# Designing a minibinder against a bacterial SMI1/KNR4 family protein

The binder covers a surface of this SMI1/KNR4 family protein where glutamate-rich loops run alongside helices bearing aromatic side chains. The binder itself is a helical protein of 63 residues.

Target sequence: MLNNKIITFLKERNCWYEDESIEYREALSKLNIDMKSDFIQFYLHVEEGPAFYSSRKEIYQLGWFLVNTDLLKNLYSVNKSLGLTNDYIPLDNFEGENRFFYNTQTEEVVHLILGKEKEIKKWNSFPKFIEWYFNI

Starting binder: MPPLPDDPDELVELAREHAGDLEVIRAVYAKVREVVKDRKLRYALFKILYDEYEEAKEAEAAR

Modelled complex:
């Protein structure tokens, strides 16, 4: 469950909706992820457009992209070249050097930097990543 | 950048006039988030604007 600090922030940002999106639920259910997880619940209730924006980087509204684009067909297209299994779900587009992935087995988020020697950063949970992403 | 209109139809027209200009398209997206609060209406507008957004991102990447 997303904590109250995050939900309060999202309500103040006017992107939290009490009713979940049925279309996004159907699309997200194809990913073999616990539908009660904080990851899934975030995309069912939180939306401000096709993407989210902050001082960090644009990240998908994953439900929107699964419904409205070919993302599902290409979901794992870069995983092998990055040394990732298909347990990793991309959180952003494939533009630029910075990439963020959610690990469905550990519930961690990892940060990879392409094309350069780089330390991998991670967050122990999706809510921790969201707190970092929005500076909550 | 000059102030953007509040009217959703004018925002769509502006985005189409400036397709390929990422600064303008991002400003239009921000304005829609500011003035349109209803989830279904936001979704419909962003779906209309998505082609201009993708064109703007492709143009920026080509520079």
């Amino acid at each position: 469950m997303l904590n109250n600090k995050i939900i309060t922030f999202l309500k103040e940002r006017n992107c939290w909706y009490e009713d979940e999106s049925i279309e996004y639920r159907e699309a997200l259910s194809k990913l073999n992820i616990d539908m009660k997880s904080d990851f899934i619940q975030f995309y069912l209730h939180v939306e401000e457009g096709p993407a989210f924006y902050s001082s960090r980087k644009e990240i998908y509204q994953l439900g929107w992209f699964l419904v409205n684009t070919d993302l599902l067909k290409n979901l794992y297209s870069v995983n092998k070249s990055l040394g990732l299994t298909n347990d990793y779900i991309p959180l952003d587009n494939f533009e630029g050097e910075n990439r963020f992935f959610y690990n469905t087995q550990t519930e961690e988020v990892v940060h990879l930097i392409l094309g350069k020697e780089k330390e991998i950063k991670k967050w122990n949970s999706f809510p921790k990543f969201i707190e970092w992403y929005f500076n909550i | 950048m000059p102030p953007l209109p509040d009217d959703p139809d004018e925002l769509v027209e502006l985005a189409r006039e400036h397709a390929g200009d990422l600064e303008v398209i991002r400003a239009v997206y921000a304005k829609v988030r500011e003035v349109v609060k209803d989830r279904k209406l936001r979704y419909a507008l962003f779906k209309i604007l998505y082609d201009e957004y993708e064109e703007a991102k492709e143009a920026e990447a080509a520079r």

The binder's helix 3 runs from target Tyr17, across the Glu47–Pro50 loop and Trp64, to Glu58. Helix 2 and the connecting loop add contacts alongside it. All structures here are modelled, and every effect on binding is predicted from them rather than measured. Each trial alters the best design so far, called the reference, and is compared with it.

## Trial 1: R33H, Y43A, F46Y

In a word, the prediction for R33H, Y43A and F46Y is worse. In helix 3, binder Ala43 gives up the tyrosine's packing against target Tyr24 and Trp64 and its hydrogen bond to Asn68. Binder Tyr46 reaches target Glu47 and Trp64, while the histidine in helix 2 leaves target Tyr53 for Asn14 and Cys15. The losses may outweigh the gains, but no single change can be blamed.

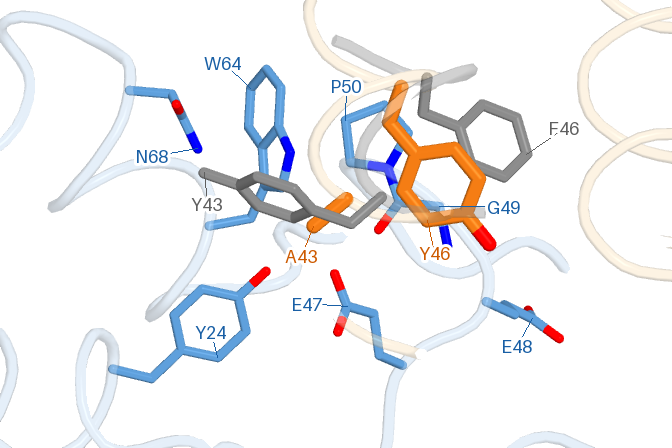
F46Y and Y43A near target Tyr24, Pro50 and Trp64, with old side chains gray, new ones orange and target residues blue. In every panel, a dashed line is a polar contact in that particular model; the text counts only contacts that most of the models share.

## Trial 2: R39I, Y43L, K57I

Here's the takeaway for R39I, Y43L and K57I: predicted binding deteriorates sharply. In the reference, binder Arg39 forms a salt bridge with target Glu47, and binder Lys57 with target Glu58 and Glu95. Aliphatic side chains cannot pair with these charges, which may be why the variant has no reliable placement.

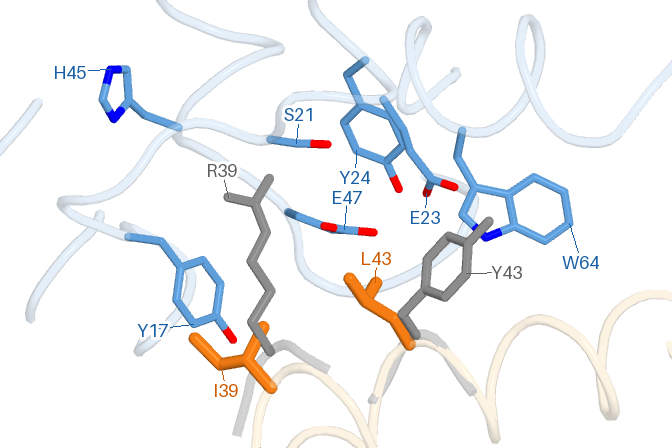
R39I and Y43L, laid onto the reference pose, near target Tyr17, Glu47 and Trp64.

## Trial 3: R39K, R42K, F46Y

Here R39K, R42K and F46Y are examined. Predicted binding is diminished, and the pose is uncertain. Binder Arg39 normally hydrogen-bonds to the backbone of target Asp19 and Leu44, and binder Arg42 to target Asn14 and Tyr17. Lysine keeps the charge but is shorter and has fewer donors, so charge alone may not suffice.

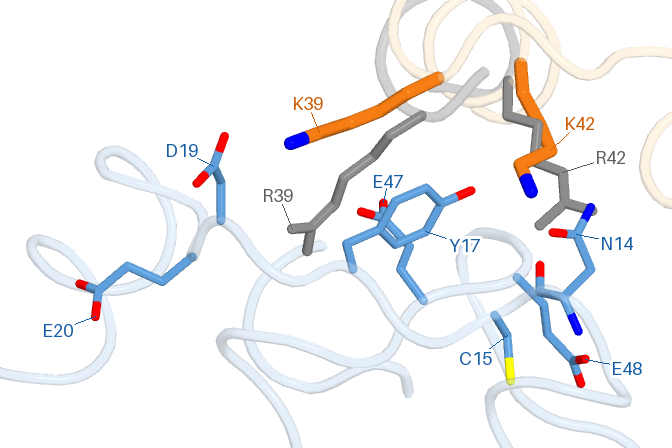
R39K and R42K, laid onto the reference pose, near target Asn14, Tyr17 and Glu47.

## Trial 4: R33H, R42K

Summed up in a word, R33H with R42K is predicted to be neutral. Binder Lys42 keeps the hydrogen bonds to target Asn14 and Tyr17, and binder His33 still rests against target Glu48. Lysine thus seems adequate at position 42, turning suspicion for trial 3 toward its other changes. The starting design remains the reference.

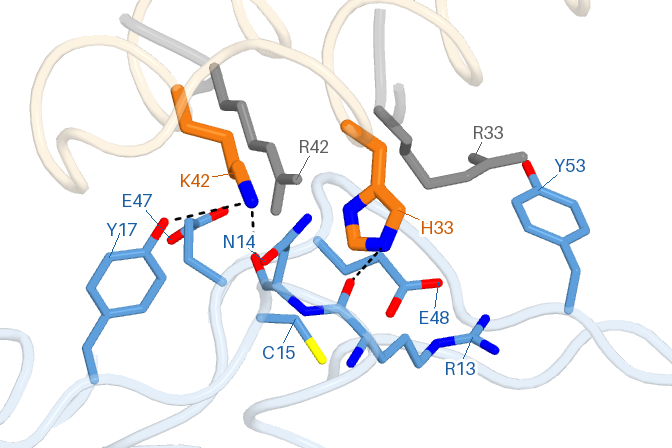
R33H and R42K near target Arg13, Asn14, Tyr17 and Glu48.

## Trial 5: R33Q, F46V, Y50R

The takeaway for R33Q, F46V and Y50R is that computed binding deteriorates greatly. Binder Phe46 ordinarily covers target Glu48, Gly49 and Pro50, while binder Tyr50 lies against target Pro50, Trp64, Phe65 and Thr69. A small valine and a charged arginine probably suit this largely nonpolar patch poorly, though no dependable pose confirms it.

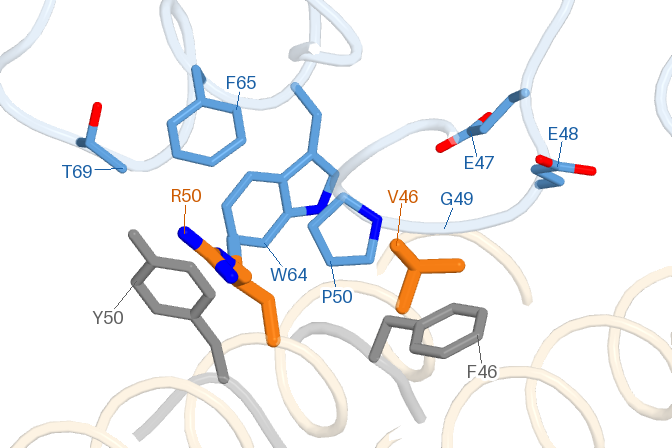
Y50R and F46V near target Pro50, Trp64 and Phe65.

## Trial 6: F46M, K57H

F46M and K57H are examined next, and modelled binding is much diminished. Methionine replaces a flat ring on the target loop with a flexible chain, and mostly uncharged histidine is a weak partner for target Glu58 and Glu95. Either could matter, but the variant's contacts are unresolved.

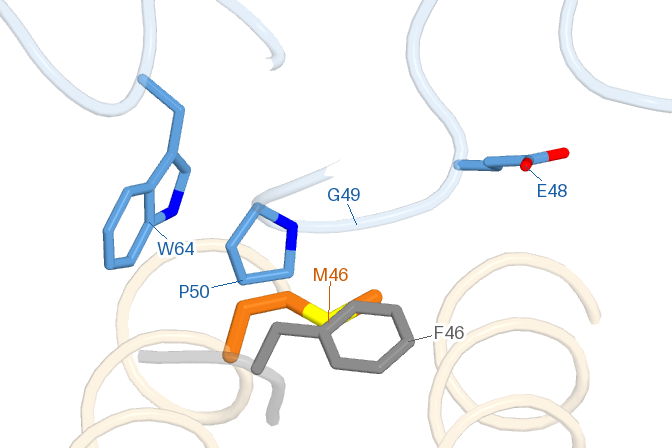
F46M near target Glu48, Gly49, Pro50 and Trp64.

## Trial 7: K37R, R39E, R42E

If I had to sum up the prediction for K37R, R39E and R42E, it'd be far worse. The change in the binder's loop preserves charge, but the other two reverse it beside target Glu47. Repulsion is a plausible cause, though the binder cannot be placed with confidence.

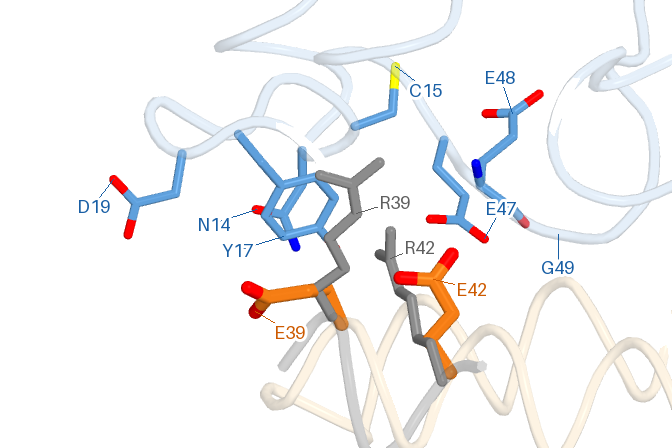
R39E and R42E, laid onto the reference pose, near target Asp19, Glu47 and Glu48.

## Trial 8: F46Y, K47R

Here's the takeaway for F46Y and K47R: predicted binding improves. Binder Tyr46 keeps a ring over target Glu48 and Gly49. Binder Arg47 retains the hydrogen bond to target Asn68 and packs there instead of on Trp64. Elsewhere, binder Arg33 gains contact with target Arg13, while binder Arg39 loses its salt bridge. These mixed shifts offer no clear explanation. Both changes enter the reference.

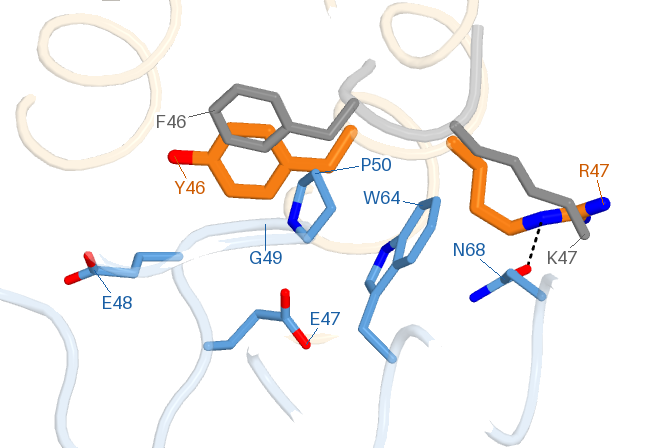
F46Y and K47R near target Glu48, Gly49, Trp64 and Asn68.

## Trial 9: Y29Q, R33H, R42K

Here Y29Q, R33H and R42K are examined. Expected binding is greatly diminished, with no trustworthy pose. In the reference's helix 2, Tyr29 touches target Pro50, and Arg33 now forms a salt bridge with target Glu48. Losing that bridge may hurt, although the starting design tolerates R33H with R42K.

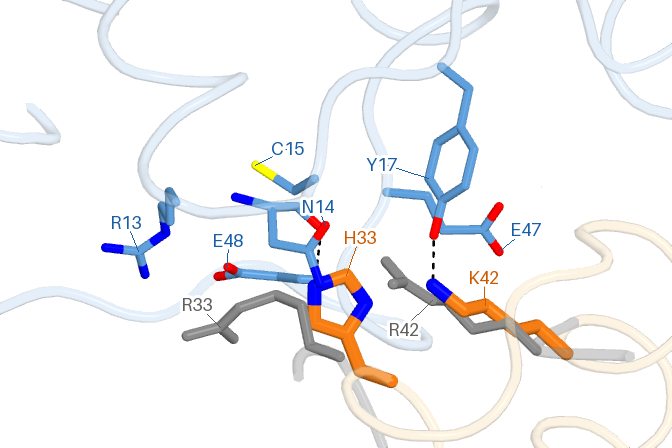
R33H and R42K near target Arg13, Asn14, Glu47 and Glu48.

## Trial 10: R33H, Y43A

In brief, R33H with Y43A is predicted to be far worse. Binder His33 touches target Glu48 without the salt bridge, and binder Ala43 keeps only a backbone hydrogen bond to target Trp64. Binder Lys37 and Arg42 also lose hydrogen bonds to target Tyr17 and Asn14, respectively, suggesting that the disturbance spreads.

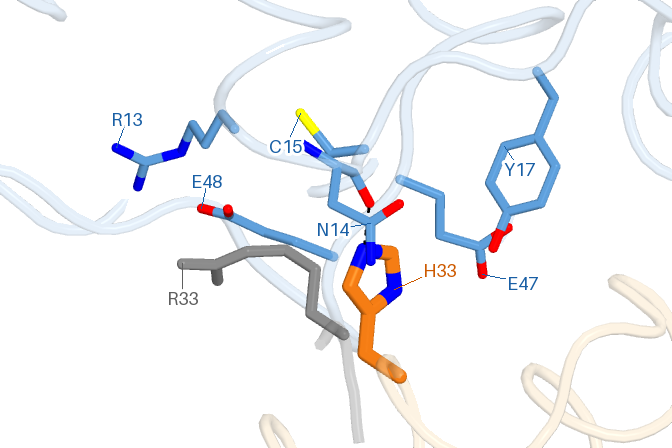
R33H near target Asn14, Cys15 and Glu48.

## Trial 11: R42K, R47K

The takeaway for R42K and R47K is that modelled binding holds about steady. Binder Lys42 preserves hydrogen bonds to target Asn14 and Tyr17, and binder Lys47 to target Asn68. Either basic side chain appears able to do these jobs. The reference keeps its arginines.

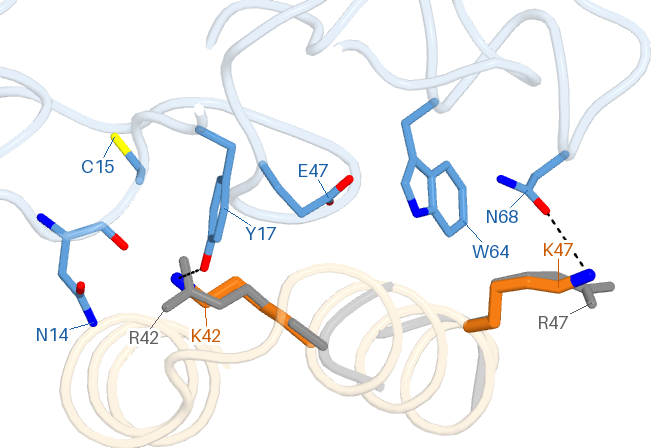
R42K and R47K near target Asn14, Tyr17 and Asn68.

## Trial 12: Y29Q, R42K

Now Y29Q and R42K are examined, and predicted binding is enhanced. Binder Gln29 exchanges packing on target Pro50 for a hydrogen bond to target Tyr53. Helix 2 gains backbone hydrogen bonds to target Asn14, and binder Arg39 regains its salt bridge to target Glu47. Both changes are carried forward.

This variant differs from trial 9 only in keeping binder Arg33, so in this setting arginine is strongly favored over histidine.

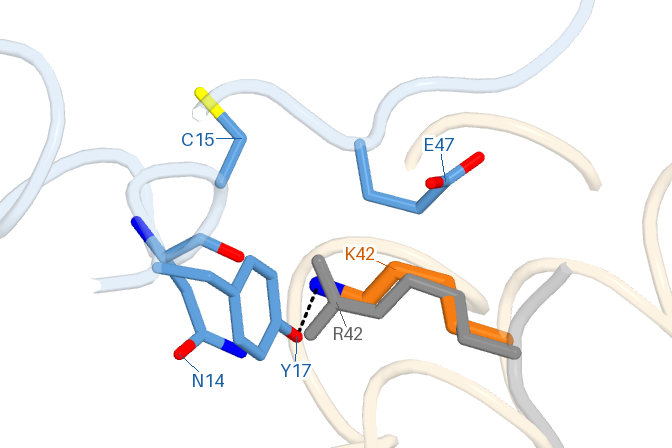
R42K near target Asn14, Cys15, Tyr17 and Glu47.

## Trial 13: R26T, R39S

My short verdict on R26T with R39S is a far worse prediction. In the reference, Arg26 in helix 2 pairs with target Glu58, while binder Arg39 reaches target Glu47 and the backbone of Asp19, Leu44 and Val46. Short, neutral side chains probably cannot span those gaps, and no convincing pose emerges.

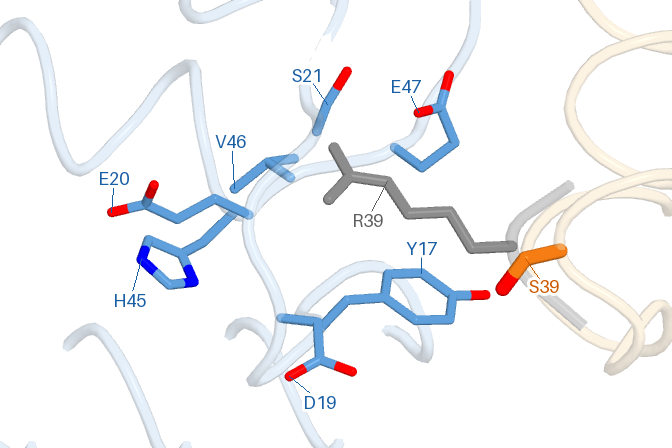
R39S, laid onto the reference pose, near target Tyr17, Asp19, Val46 and Glu47.

## Trial 14: R26H, V36T, Y46K

Here's the takeaway for R26H, V36T and Y46K: computed binding deteriorates severely, leaving the pose in doubt. Binder Val36, in the loop, makes a backbone hydrogen bond to target Asn14, which threonine could also make. Likelier causes are the lost charge beside target Glu58 and the lost ring over Gly49 and Pro50.

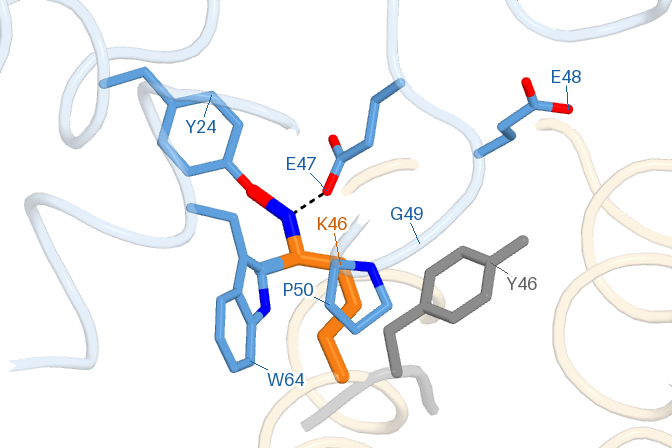
Y46K near target Glu48, Gly49 and Pro50.

## Trial 15: R26N, R33E

Here R26N and R33E are examined. Predicted binding is heavily diminished. Binder Asn26 makes no lasting contact, abandoning target Tyr53 and Glu58, and binder Glu33 puts a negative charge beside target Glu48. Binder Gln29 and Glu34 lose hydrogen bonds too, suggesting that helix 2 loosens without its arginines.

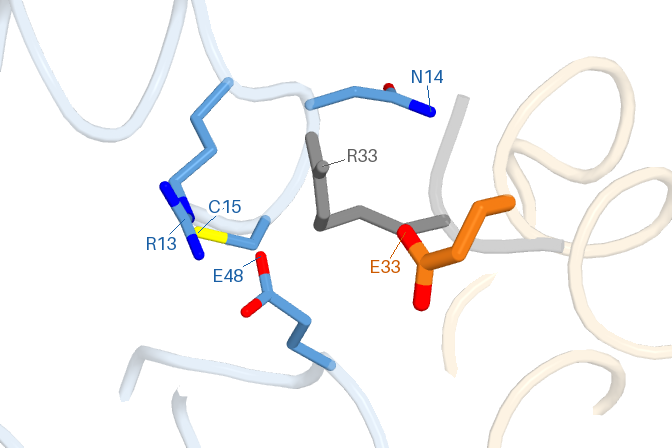
R33E near target Arg13, Asn14 and Glu48.

## Trial 16: K42R, Y53R

Put briefly, the prediction for K42R with Y53R is far worse. Binder Tyr53 normally packs against target Pro50 and hydrogen-bonds to Glu58. Because earlier references carry Arg42, losing the tyrosine is the likelier cause, even with an acidic partner nearby for the new arginine. There is no reliable pose to check this against.

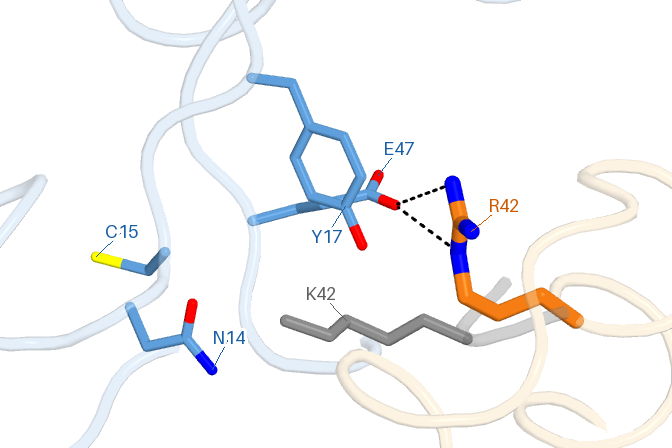
K42R near target Asn14, Tyr17 and Glu47.

## Trial 17: Q29M, Y46D

The takeaway for Q29M and Y46D is that expected binding deteriorates steeply. Binder Asp46 replaces a broad ring with a negative charge near target Glu47, probably a repulsive pairing. Binder Met29 touches target Pro50 but loses the hydrogen bond to target Tyr53, and binder Arg26 lets go of target Tyr53 and Glu58.

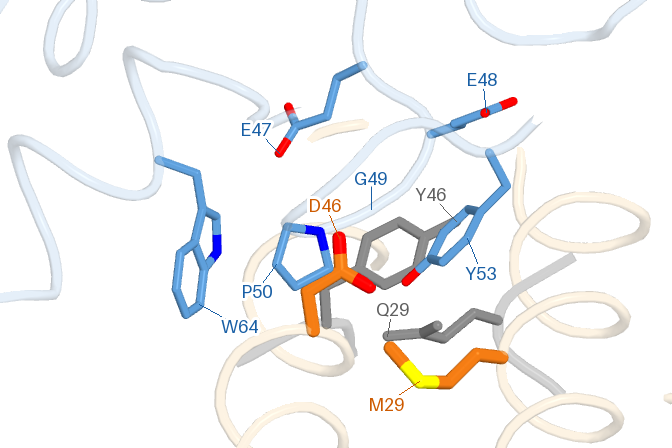
Y46D and Q29M near target Glu47, Pro50 and Tyr53.

## Trial 18: Y50I, Y53F

Y50I and Y53F are examined here, and modelled binding is diminished. Binder Ile50 only grazes target Asn68, whereas the tyrosine rests on Pro50 and Trp64. Binder Phe53 stays on target Pro50 but lacks the hydroxyl that bonds to Glu58. Both reach and hydrogen bonding may contribute to the loss.

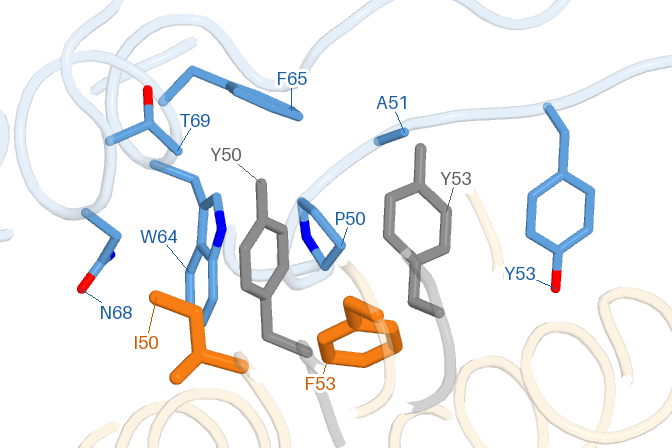
Y53F and Y50I near target Pro50, Trp64 and Asn68.

## Trial 19: Y43A, R47K, E54K

If I had to sum up the prediction for Y43A, R47K and E54K in a word, it'd be better. Binder Ala43 gives up target Tyr24 but makes a backbone hydrogen bond to Trp64. Binder Arg39 now reaches target Tyr24, His45 and the backbone of target Tyr43, perhaps using the vacated space. Binder Lys47 moves from target Asn68 to Trp64.

Binder position 54 makes no stable contact before or after, though a positive charge may suit this acidic surface. Since Y43A also appears in the poorer variants of trials 1 and 10, its effect may depend on the accompanying residues. All three changes are kept.

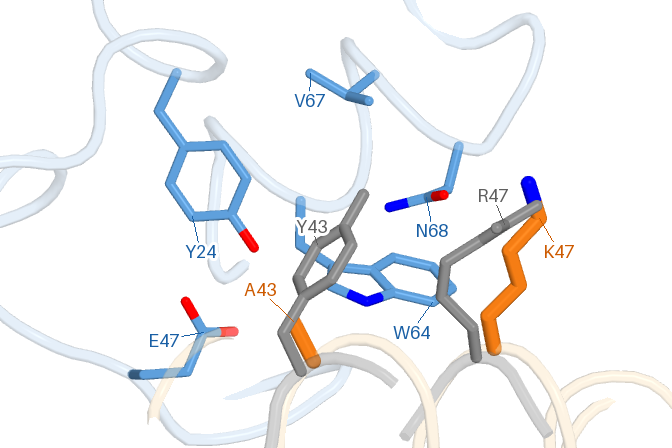
Y43A and R47K near target Tyr24, Glu47, Trp64 and Asn68.

## The resulting design

The best design overall comes from trial 19 and carries Y29Q, R42K, Y43A, F46Y and E54K. Its predicted binding is far better than the starting design's, and its interface is modelled with confidence.

Final binder: MPPLPDDPDELVELAREHAGDLEVIRAVQAKVREVVKDRKLKAALYKILYDEYKEAKEAEAAR

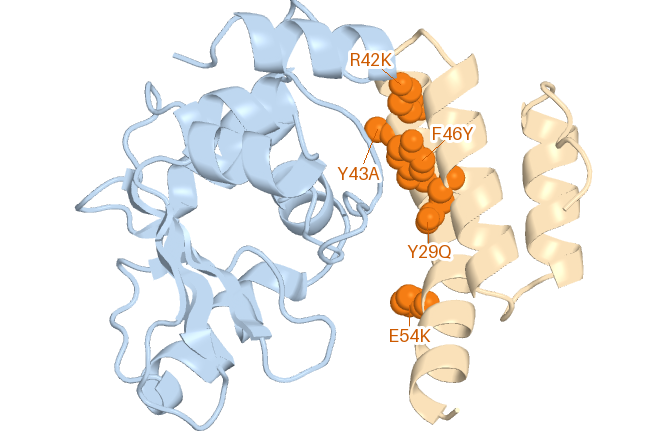
The whole final complex, with the target pale blue, the binder pale orange and side chains that differ from the start as orange spheres.

## What this target wants from a binder

The predictions favor long, positively charged side chains facing the target's glutamates: binder Arg39 at target Glu47, binder Arg33 at target Glu48, and binder Arg26 and Lys57 at target Glu58. Arginine seems especially apt at binder position 39, where it also bonds to the target's backbone. Binder positions 42 and 47 accept lysine or arginine.

They also favor aromatic rings at binder positions 46, 50 and 53, around target Pro50 and Trp64, with tyrosine at each in the best design. Glutamine at binder position 29, alanine at 43 and lysine at 54 are supported only in combination with other changes.

The predictions argue against acidic residues at binder positions 33, 39, 42 and 46, shorter replacements for the arginines at 26 and 39, and nonaromatic replacements for those three rings. Histidine at 33 is risky, being tolerated in only one setting. Because the changes come in groups, these patterns are firmer than the verdict on most single substitutions.